A glutamate at the end of a short helix marks this site on a glutathione S-transferase from Chloroflexota. The starting binder, an antibody Fv, surrounds it with heavy-chain loops and also reaches a second helix and the edge of a strand.

Target: MGEYRPASLAVEGFIHASLPGQVLGVANRFYAGRQDLLLLWIDPQRLRPTIRYELADGDLFPHLYGALNLEAVLAVVSFQPDADGIFRRLPPGA

Starting design: VH: EVQLQQSGAELVKAGASVKLSCPASGLNLTGYNMHWVKQRPEQGLEWIGRIAMSNGDTKFDPKFQGKATITADTSSNTAYLQLSSLTSEDTAVYYCARMSHLRMDYWGQGTTLTVSS VL: DIQMTQSSSSFSVSLGDRVTITCKATEDIEKELAWYQQKPGSAPRLLISGASVLYTGVPSRFSGSGSGKDYTLSITSLQTEDVATYYCQQVEKLPLTFGGGTKLEIK

Here is the predicted structure of the unmutated complex.
Amino acid sequence: MGEYRPASLAVEGFIHASLPGQVLGVANRFYAGRQDLLLLWIDPQRLRPTIRYELADGDLFPHLYGALNLEAVLAVVSFQPDADGIFRRLPPGA
Amino acid sequence: EVQLQQSGAELVKAGASVKLSCPASGLNLTGYNMHWVKQRPEQGLEWIGRIAMSNGDTKFDPKFQGKATITADTSSNTAYLQLSSLTSEDTAVYYCARMSHLRMDYWGQGTTLTVSS
Amino acid sequence: DIQMTQSSSSFSVSLGDRVTITCKATEDIEKELAWYQQKPGSAPRLLISGASVLYTGVPSRFSGSGSGKDYTLSITSLQTEDVATYYCQQVEKLPLTFGGGTKLEIK
């Protein structure tokens, strides 16, 4: 019942996720300048979909093969770039 | 250095089938989709379908169900598009394109298919 | 299915012009929109994804904006190499759909 199904799940077959150390790189590569992002902090021990770590662009990224069950979401926080459109800091987590 | 090097032009008789290939070099396809796009002369772009390279799962535009089959060979880093029961409406250029984060960032050069009566 | 409409099939333009190309979806696509440039005899080239995010190597004179159903691609200070056909594409839902294209022609 409580689940999240982004466009990538329907279109690509999985949800793109990031480890904390990967977030800024992904944000700047694919979402630079976006002011409307939310960062979802996820407990992997609560996830129901299969997680696969798959090679993309020289690094292993977690892909969720199924909908994100909301019980796994620890926090939802606004994620804003600096004034120049570049993301330089993670917001405080959960 | 990254290339999707599509197979060469095809001239095929109506009613036959054809299999087009899209081998990738300099690009690991494992964590990505390969998409196929049709472009008829002087017309726009039509999405045919895609294959998820890691598990072989396919999705198609309903208009191409029964017409198109998409397969992949991960050992050769190649995706394939097969078109069956060819008609003049299948005469087009066919592109393969890799999708990353909902964007087709690498495209093959296209394969021209001509269907003759 | 989500249909994408580019209201103008062609524009006659002059070098140095600012050009705006529009794209309208039949449903809210949540900014899941890409823009492509295609020159004769060549494959499409990604310009913009996520409605507004410029792809690597694309000149800064290109920009994108929009939300909901209405999206635009802008080119400032048009150059000769910008003469091409431009397509929008929604990637919110399957089947993926393209706009009909907008061709730029020099006067």

All structures and binding outcomes here are computed, not measured. Binder residues carry HC (heavy chain) or LC (light chain), and unprefixed residues belong to the target. Numbering is sequential along each chain. Each step mutates the template, the best design so far.

Problem 1. In which direction, if any, does HC L29S change predicted binding?

Solution. Predicted binding improves. In CDR-H1, leucine makes no steady contact, whereas serine hydrogen-bonds to both the side chain and backbone of D57. Neighbouring HC N28 gains backbone hydrogen bonds with D57 and G58, though HC Y32 leaves A56. A small hydroxyl appears to suit this acidic loop. The variant becomes the template.

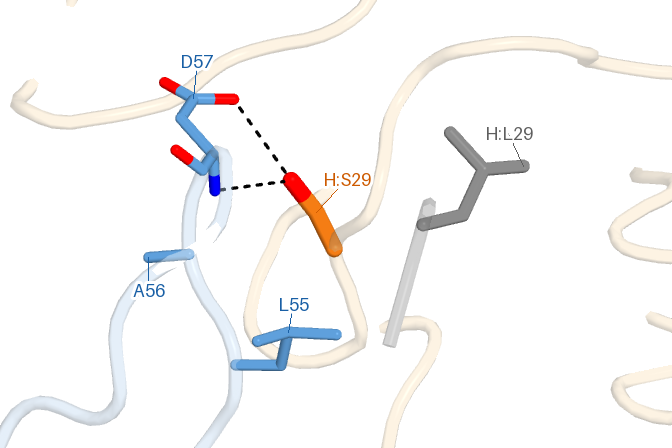
HC L29S near L55, A56 and D57, with the old side chain gray (overlaid on the new pose), the new one orange and the target blue. These views use one predicted model apiece and draw its polar contacts as dashes; the discussion ignores those that don't recur across predictions.

Problem 2. Does HC S29R/S100L help or hurt?

Solution. It hurts predicted binding. In CDR-H3, leucine reaches H16, F30 and A56, where serine only grazed E12. But arginine finds no steady partner, despite the acidic D57, and HC N28 loses its hold. The CDR-H1 losses may outweigh the new packing. The template stays.

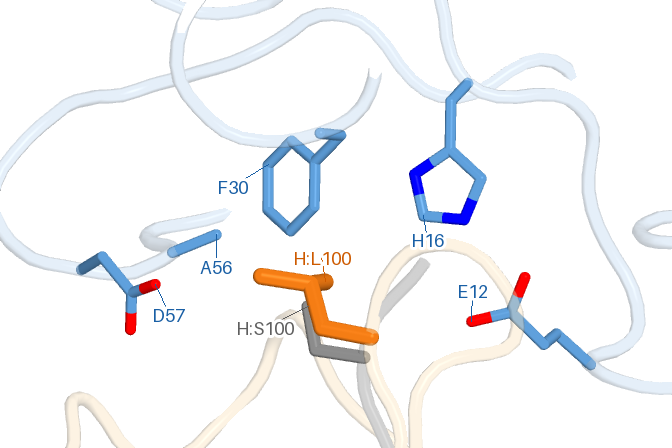
HC S100L with E12, H16, F30, A56 and D57.

Problem 3. Is HC N28M predicted to strengthen or weaken binding?

Solution. Neither; predicted binding stays about the same. Methionine rests against D57 instead of G58 and keeps both hydrogen bonds. These use the backbone, which probably explains the tolerance. The template keeps asparagine.

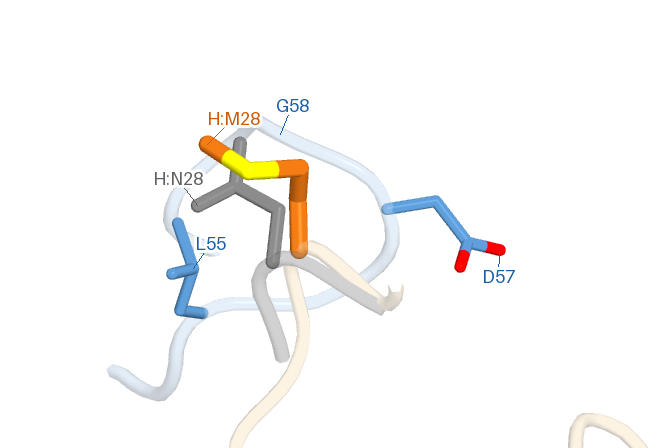
HC N28M with L55, D57 and G58.

Problem 4. Which way, if at all, would HC G31R move binding?

Solution. Sharply downward, in the prediction. Arginine gains a salt bridge with E54, a hydrogen bond to Y65 and packing on F14. However, glycine's backbone bond with L55 disappears, as do the HC N28 contacts. Making room for a side chain seems to disturb CDR-H1, and glycine is retained.

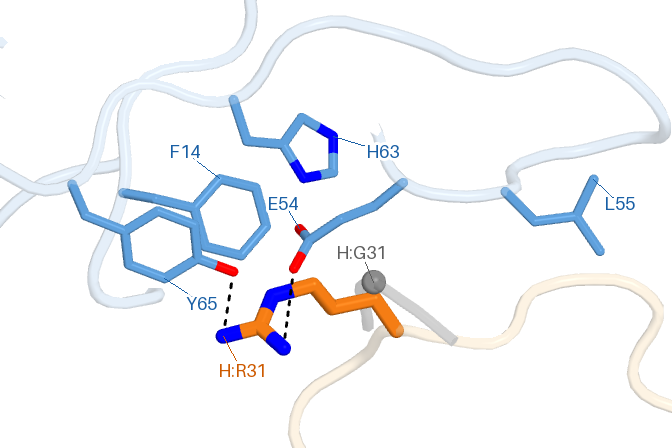
HC G31R with F14, E54, L55, H63 and Y65.

Problem 5. What does HC N28T/S100L do to binding?

Solution. It impairs modelled binding. Threonine merely brushes L55, giving up the bonds to D57 and G58, and HC S29 shifts from D57 to L55. Leucine packs only against A56. The branched threonine may misalign CDR-H1, but the two effects cannot be separated. Neither mutation is kept.

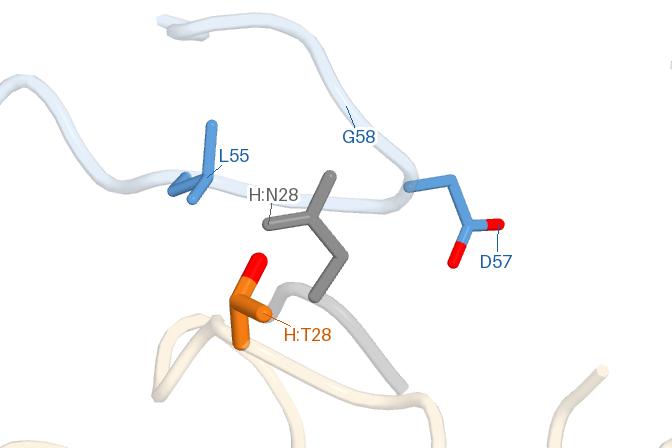
HC N28T with L55, D57 and G58.

Problem 6. How does HC H101M compare with the template in affinity?

Solution. Its predicted affinity closely matches the template's. Methionine preserves this CDR-H3 position's backbone bond to E12 and its packing on H16 and F30. It loses the hydrogen bond to H16 but adds contact with Y31, apparently an even trade. Histidine stays.

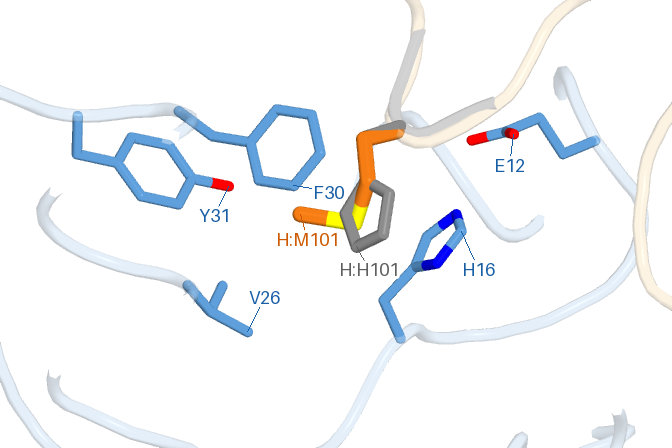
HC H101M with E12, H16, V26, F30 and Y31.

Problem 7. In which direction, if any, does HC A52N/L102M change binding?

Solution. Computed binding improves. In CDR-H2, alanine scarcely reached E12, while asparagine's amide hydrogen-bonds to Y65, taking over from HC S54. In CDR-H3, methionine covers A7, S8, V11 and E12 just as leucine did, with the same backbone bond to E12. Neither mutation can be credited alone, and both enter the template.

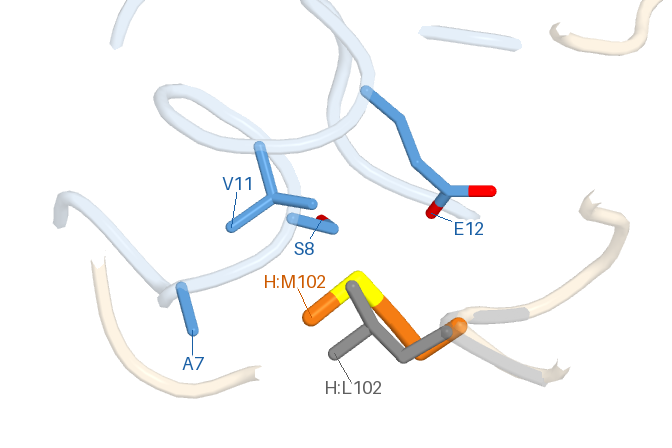
HC L102M with A7, S8, V11 and E12.

Problem 8. Does HC S29V help or hurt?

Solution. It hurts predicted binding badly. Valine has no hydroxyl to offer D57 and makes no steady contact. HC N28 lets go too, while HC Y32 returns to A56 and D57, as in the starting design. Serine, which remains, seems to anchor this part of the loop.

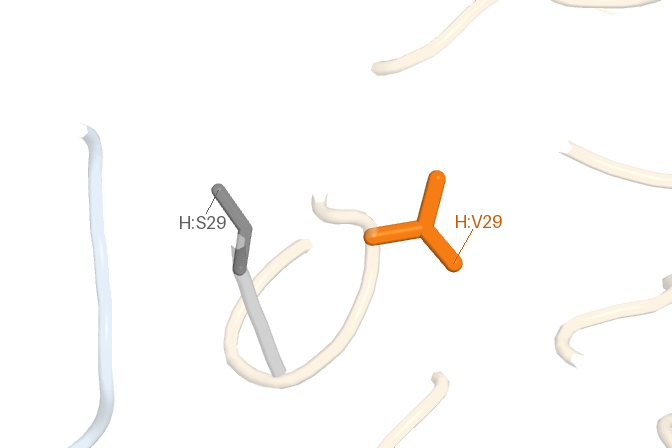
HC S29V, with the old binder overlaid on the new pose and no target residue near enough to draw.

Problem 9. Is HC S29A/LC K31R predicted to strengthen or weaken binding?

Solution. It is predicted to weaken it. Alanine fits against A56 but cannot make serine's bonds to D57. In CDR-L1, arginine loses lysine's salt bridge with D36 while staying near the like-charged R34. Either loss could matter, and the template is unchanged.

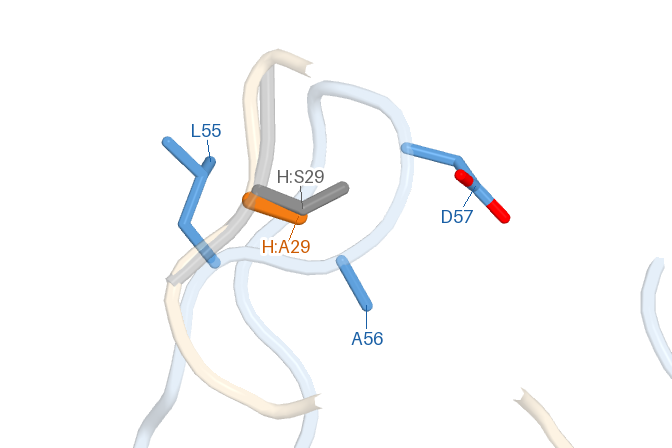
HC S29A with L55, A56 and D57.

Problem 10. Which way, if at all, would HC S29R/LC S52A move binding?

Solution. Far downward, by prediction. Arginine lies against L55 and A56 without bonding to D57, and HC N28 again detaches. In CDR-L2, alanine gives up only a faint touch on R34, so the heavy-chain mutation is the likelier cause. Both are dropped.

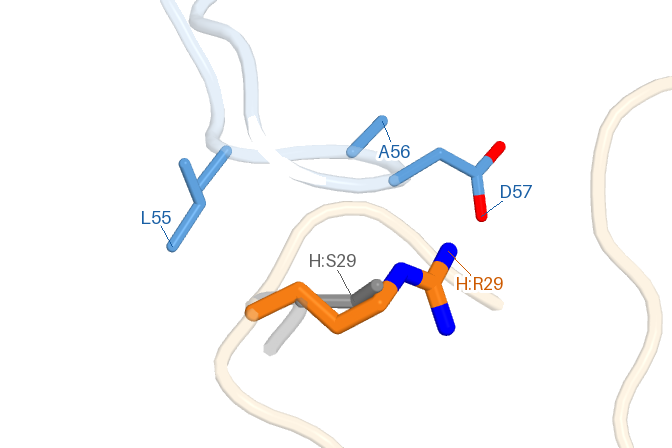
HC S29R with L55, A56 and D57.

Problem 11. What does LC V91L do to binding?

Solution. It leaves predicted binding essentially unchanged. Valine and leucine alike only skim A7 and V11 from CDR-L3, so the extra carbon appears to fill nothing useful. Valine stays.

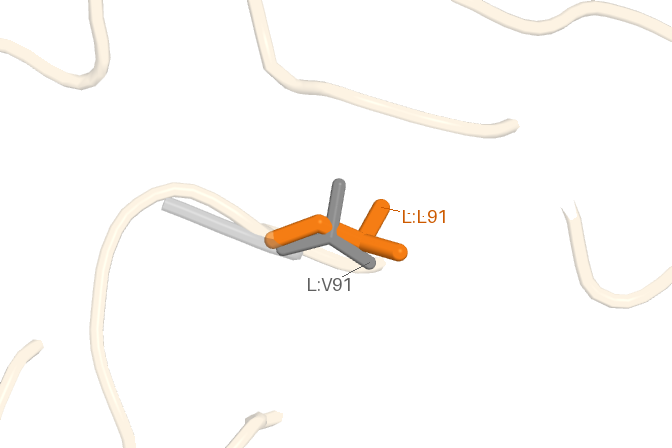
LC V91L, with no target residue near enough to draw.

Problem 12. How does HC G31V compare with the template in affinity?

Solution. Its predicted affinity falls short. Valine packs against F14 and E54 but, like arginine, forfeits the backbone bond with L55. In CDR-H2, HC N52 and HC S54 lose their bonds to Y65 and E54. Two quite different side chains now suggest that the strand edge is best met by glycine, which is kept.

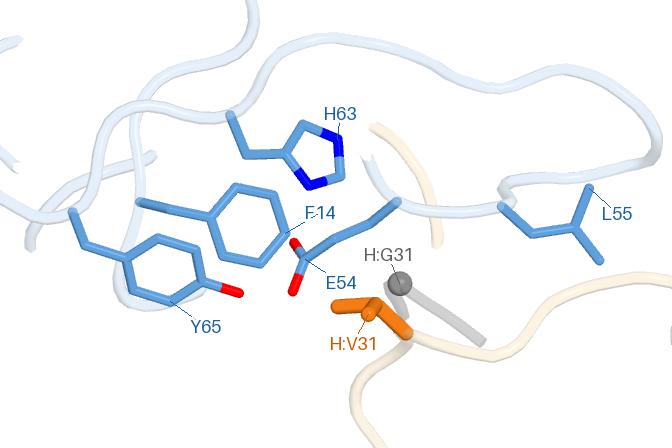
HC G31V with F14, E54, L55, H63 and Y65.

Problem 13. In which direction, if any, does HC R103K change binding?

Solution. Predicted binding deteriorates. Lysine keeps the charge and still lies against F30, so this CDR-H3 position's own contacts do not explain the result. The cost may be indirect, since HC M102 loses its backbone bond to E12 and HC R50 stops packing there. Arginine remains.

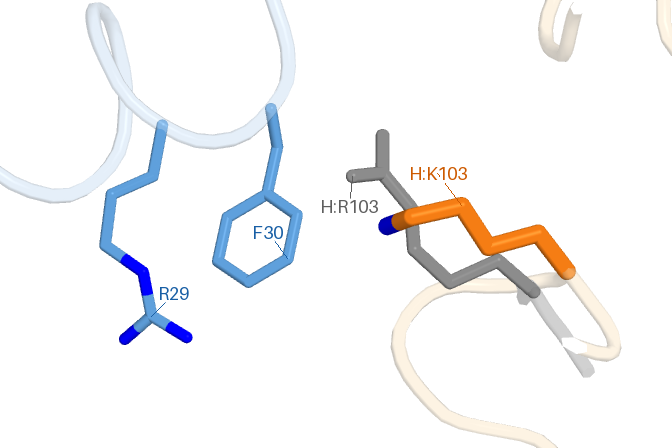
HC R103K with R29 and F30.

Problem 14. Does HC N33K help or hurt?

Solution. It hurts greatly in the model. Like asparagine in this CDR-H1 position, lysine packs on E12 and bonds to its backbone, but it forms no salt bridge. Meanwhile, the bonds from HC G31 to L55 and HC N52 to Y65 break, and HC R50 leaves E12. The longer, charged chain may unsettle its neighbours. The template stands.

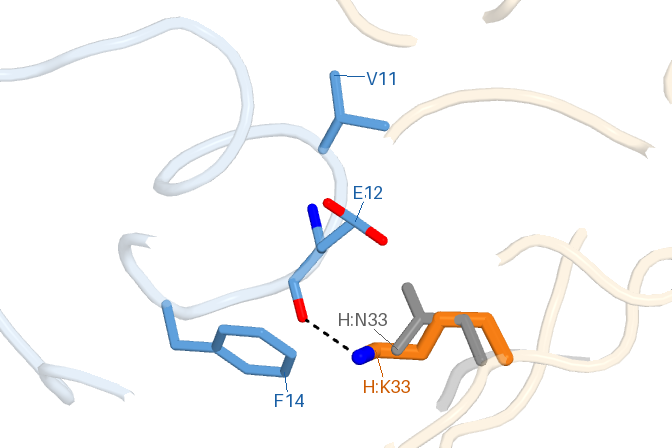
HC N33K with V11, E12 and F14.

Problem 15. Is HC S100Y predicted to strengthen or weaken binding?

Solution. It is predicted to strengthen it. Serine hardly reaches E12 and D57, whereas tyrosine packs among F14, H16, F30, A56 and H63 and hydrogen-bonds to H63. HC H101 also gains packing on Y31, although HC T30 loses a bond to L55. A ring with a polar tip seems well matched to this largely aromatic pocket. Leucine made fewer contacts here but was never tried alone. Tyrosine joins the template.

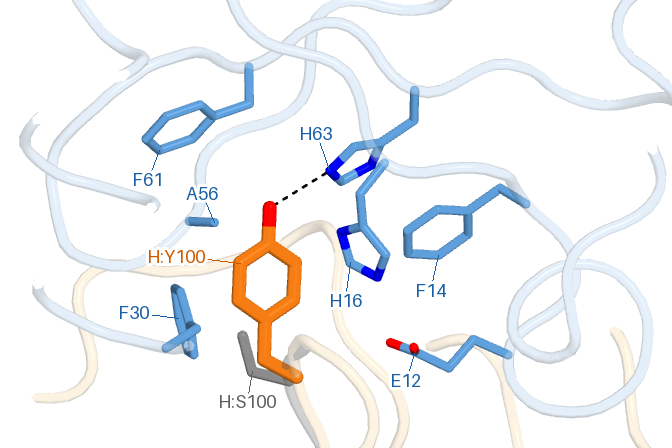
HC S100Y with E12, F14, H16, F30, A56, F61 and H63.

Problem 16. Which way, if at all, would HC N28D/R103L move binding?

Solution. The prediction moves downward. Aspartate loses the backbone bonds with D57 and G58, perhaps repelled by D57's charge. Leucine still packs on F30 but cannot make arginine's bond to the R29 backbone, and HC H101 loses its bonds to H16 and Y31. Either mutation could be responsible, and neither is kept.

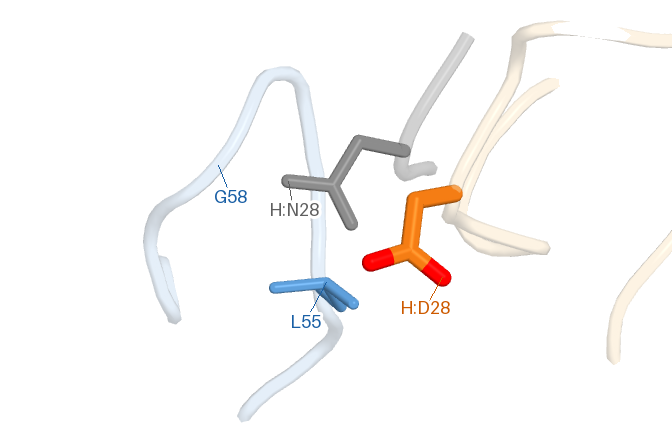
HC N28D with L55 and G58.

Problem 17. What does HC N33A do to binding?

Solution. It impairs predicted binding. Alanine still touches E12 but loses the hydrogen bond to its backbone, and HC N28 slips from D57 and G58 to L55. Together with the lysine result, this suggests that the position needs both asparagine's polarity and its modest size. Asparagine stays.

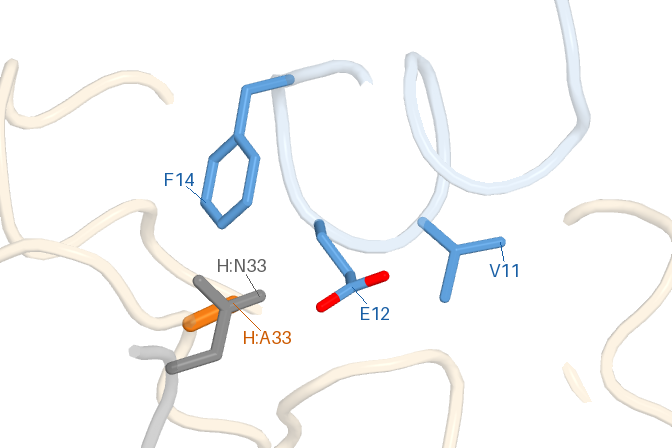
HC N33A with V11, E12 and F14.

The best design overall comes from step 15 and carries HC L29S/A52N/S100Y/L102M. It is predicted to bind far better than the starting design, with a confidently modelled interface.

Final design: VH: EVQLQQSGAELVKAGASVKLSCPASGLNSTGYNMHWVKQRPEQGLEWIGRINMSNGDTKFDPKFQGKATITADTSSNTAYLQLSSLTSEDTAVYYCARMYHMRMDYWGQGTTLTVSS VL: DIQMTQSSSSFSVSLGDRVTITCKATEDIEKELAWYQQKPGSAPRLLISGASVLYTGVPSRFSGSGSGKDYTLSITSLQTEDVATYYCQQVEKLPLTFGGGTKLEIK

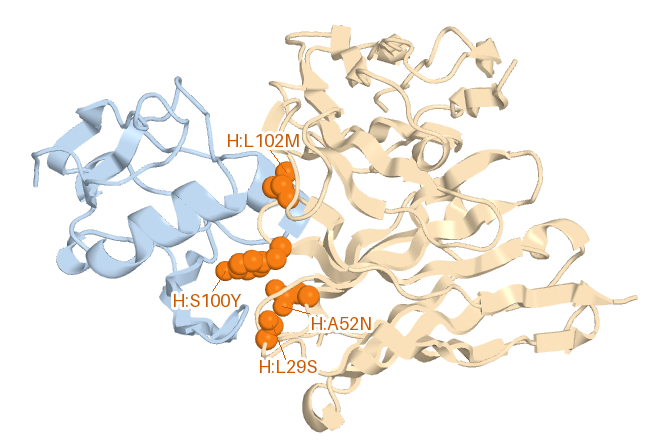
The final complex, with the target pale blue, the binder pale orange and the mutated side chains as orange spheres.

The predictions favor a CDR-H1 that meets L55 through G58 backbone to backbone, with serine at HC 29 bonding to D57, glycine at HC 31, and asparagine or methionine at HC 28. Around E12, they favor asparagine at HC 33, with HC M99, HC M102, LC L94 and LC L96 covering neighbouring V11. The aromatic pocket suits tyrosine at HC 100, followed by histidine or methionine at HC 101 and arginine at HC 103 against F30. Asparagine at HC 52 reaches Y65, though its benefit is seen only together with HC M102.

The predictions argue against bulky or nonpolar residues at HC 29, a side chain at HC 31, and lysine at HC 33 or HC 103. New contacts, even a salt bridge, appear not to pay when they cost CDR-H1 its backbone hydrogen bonds.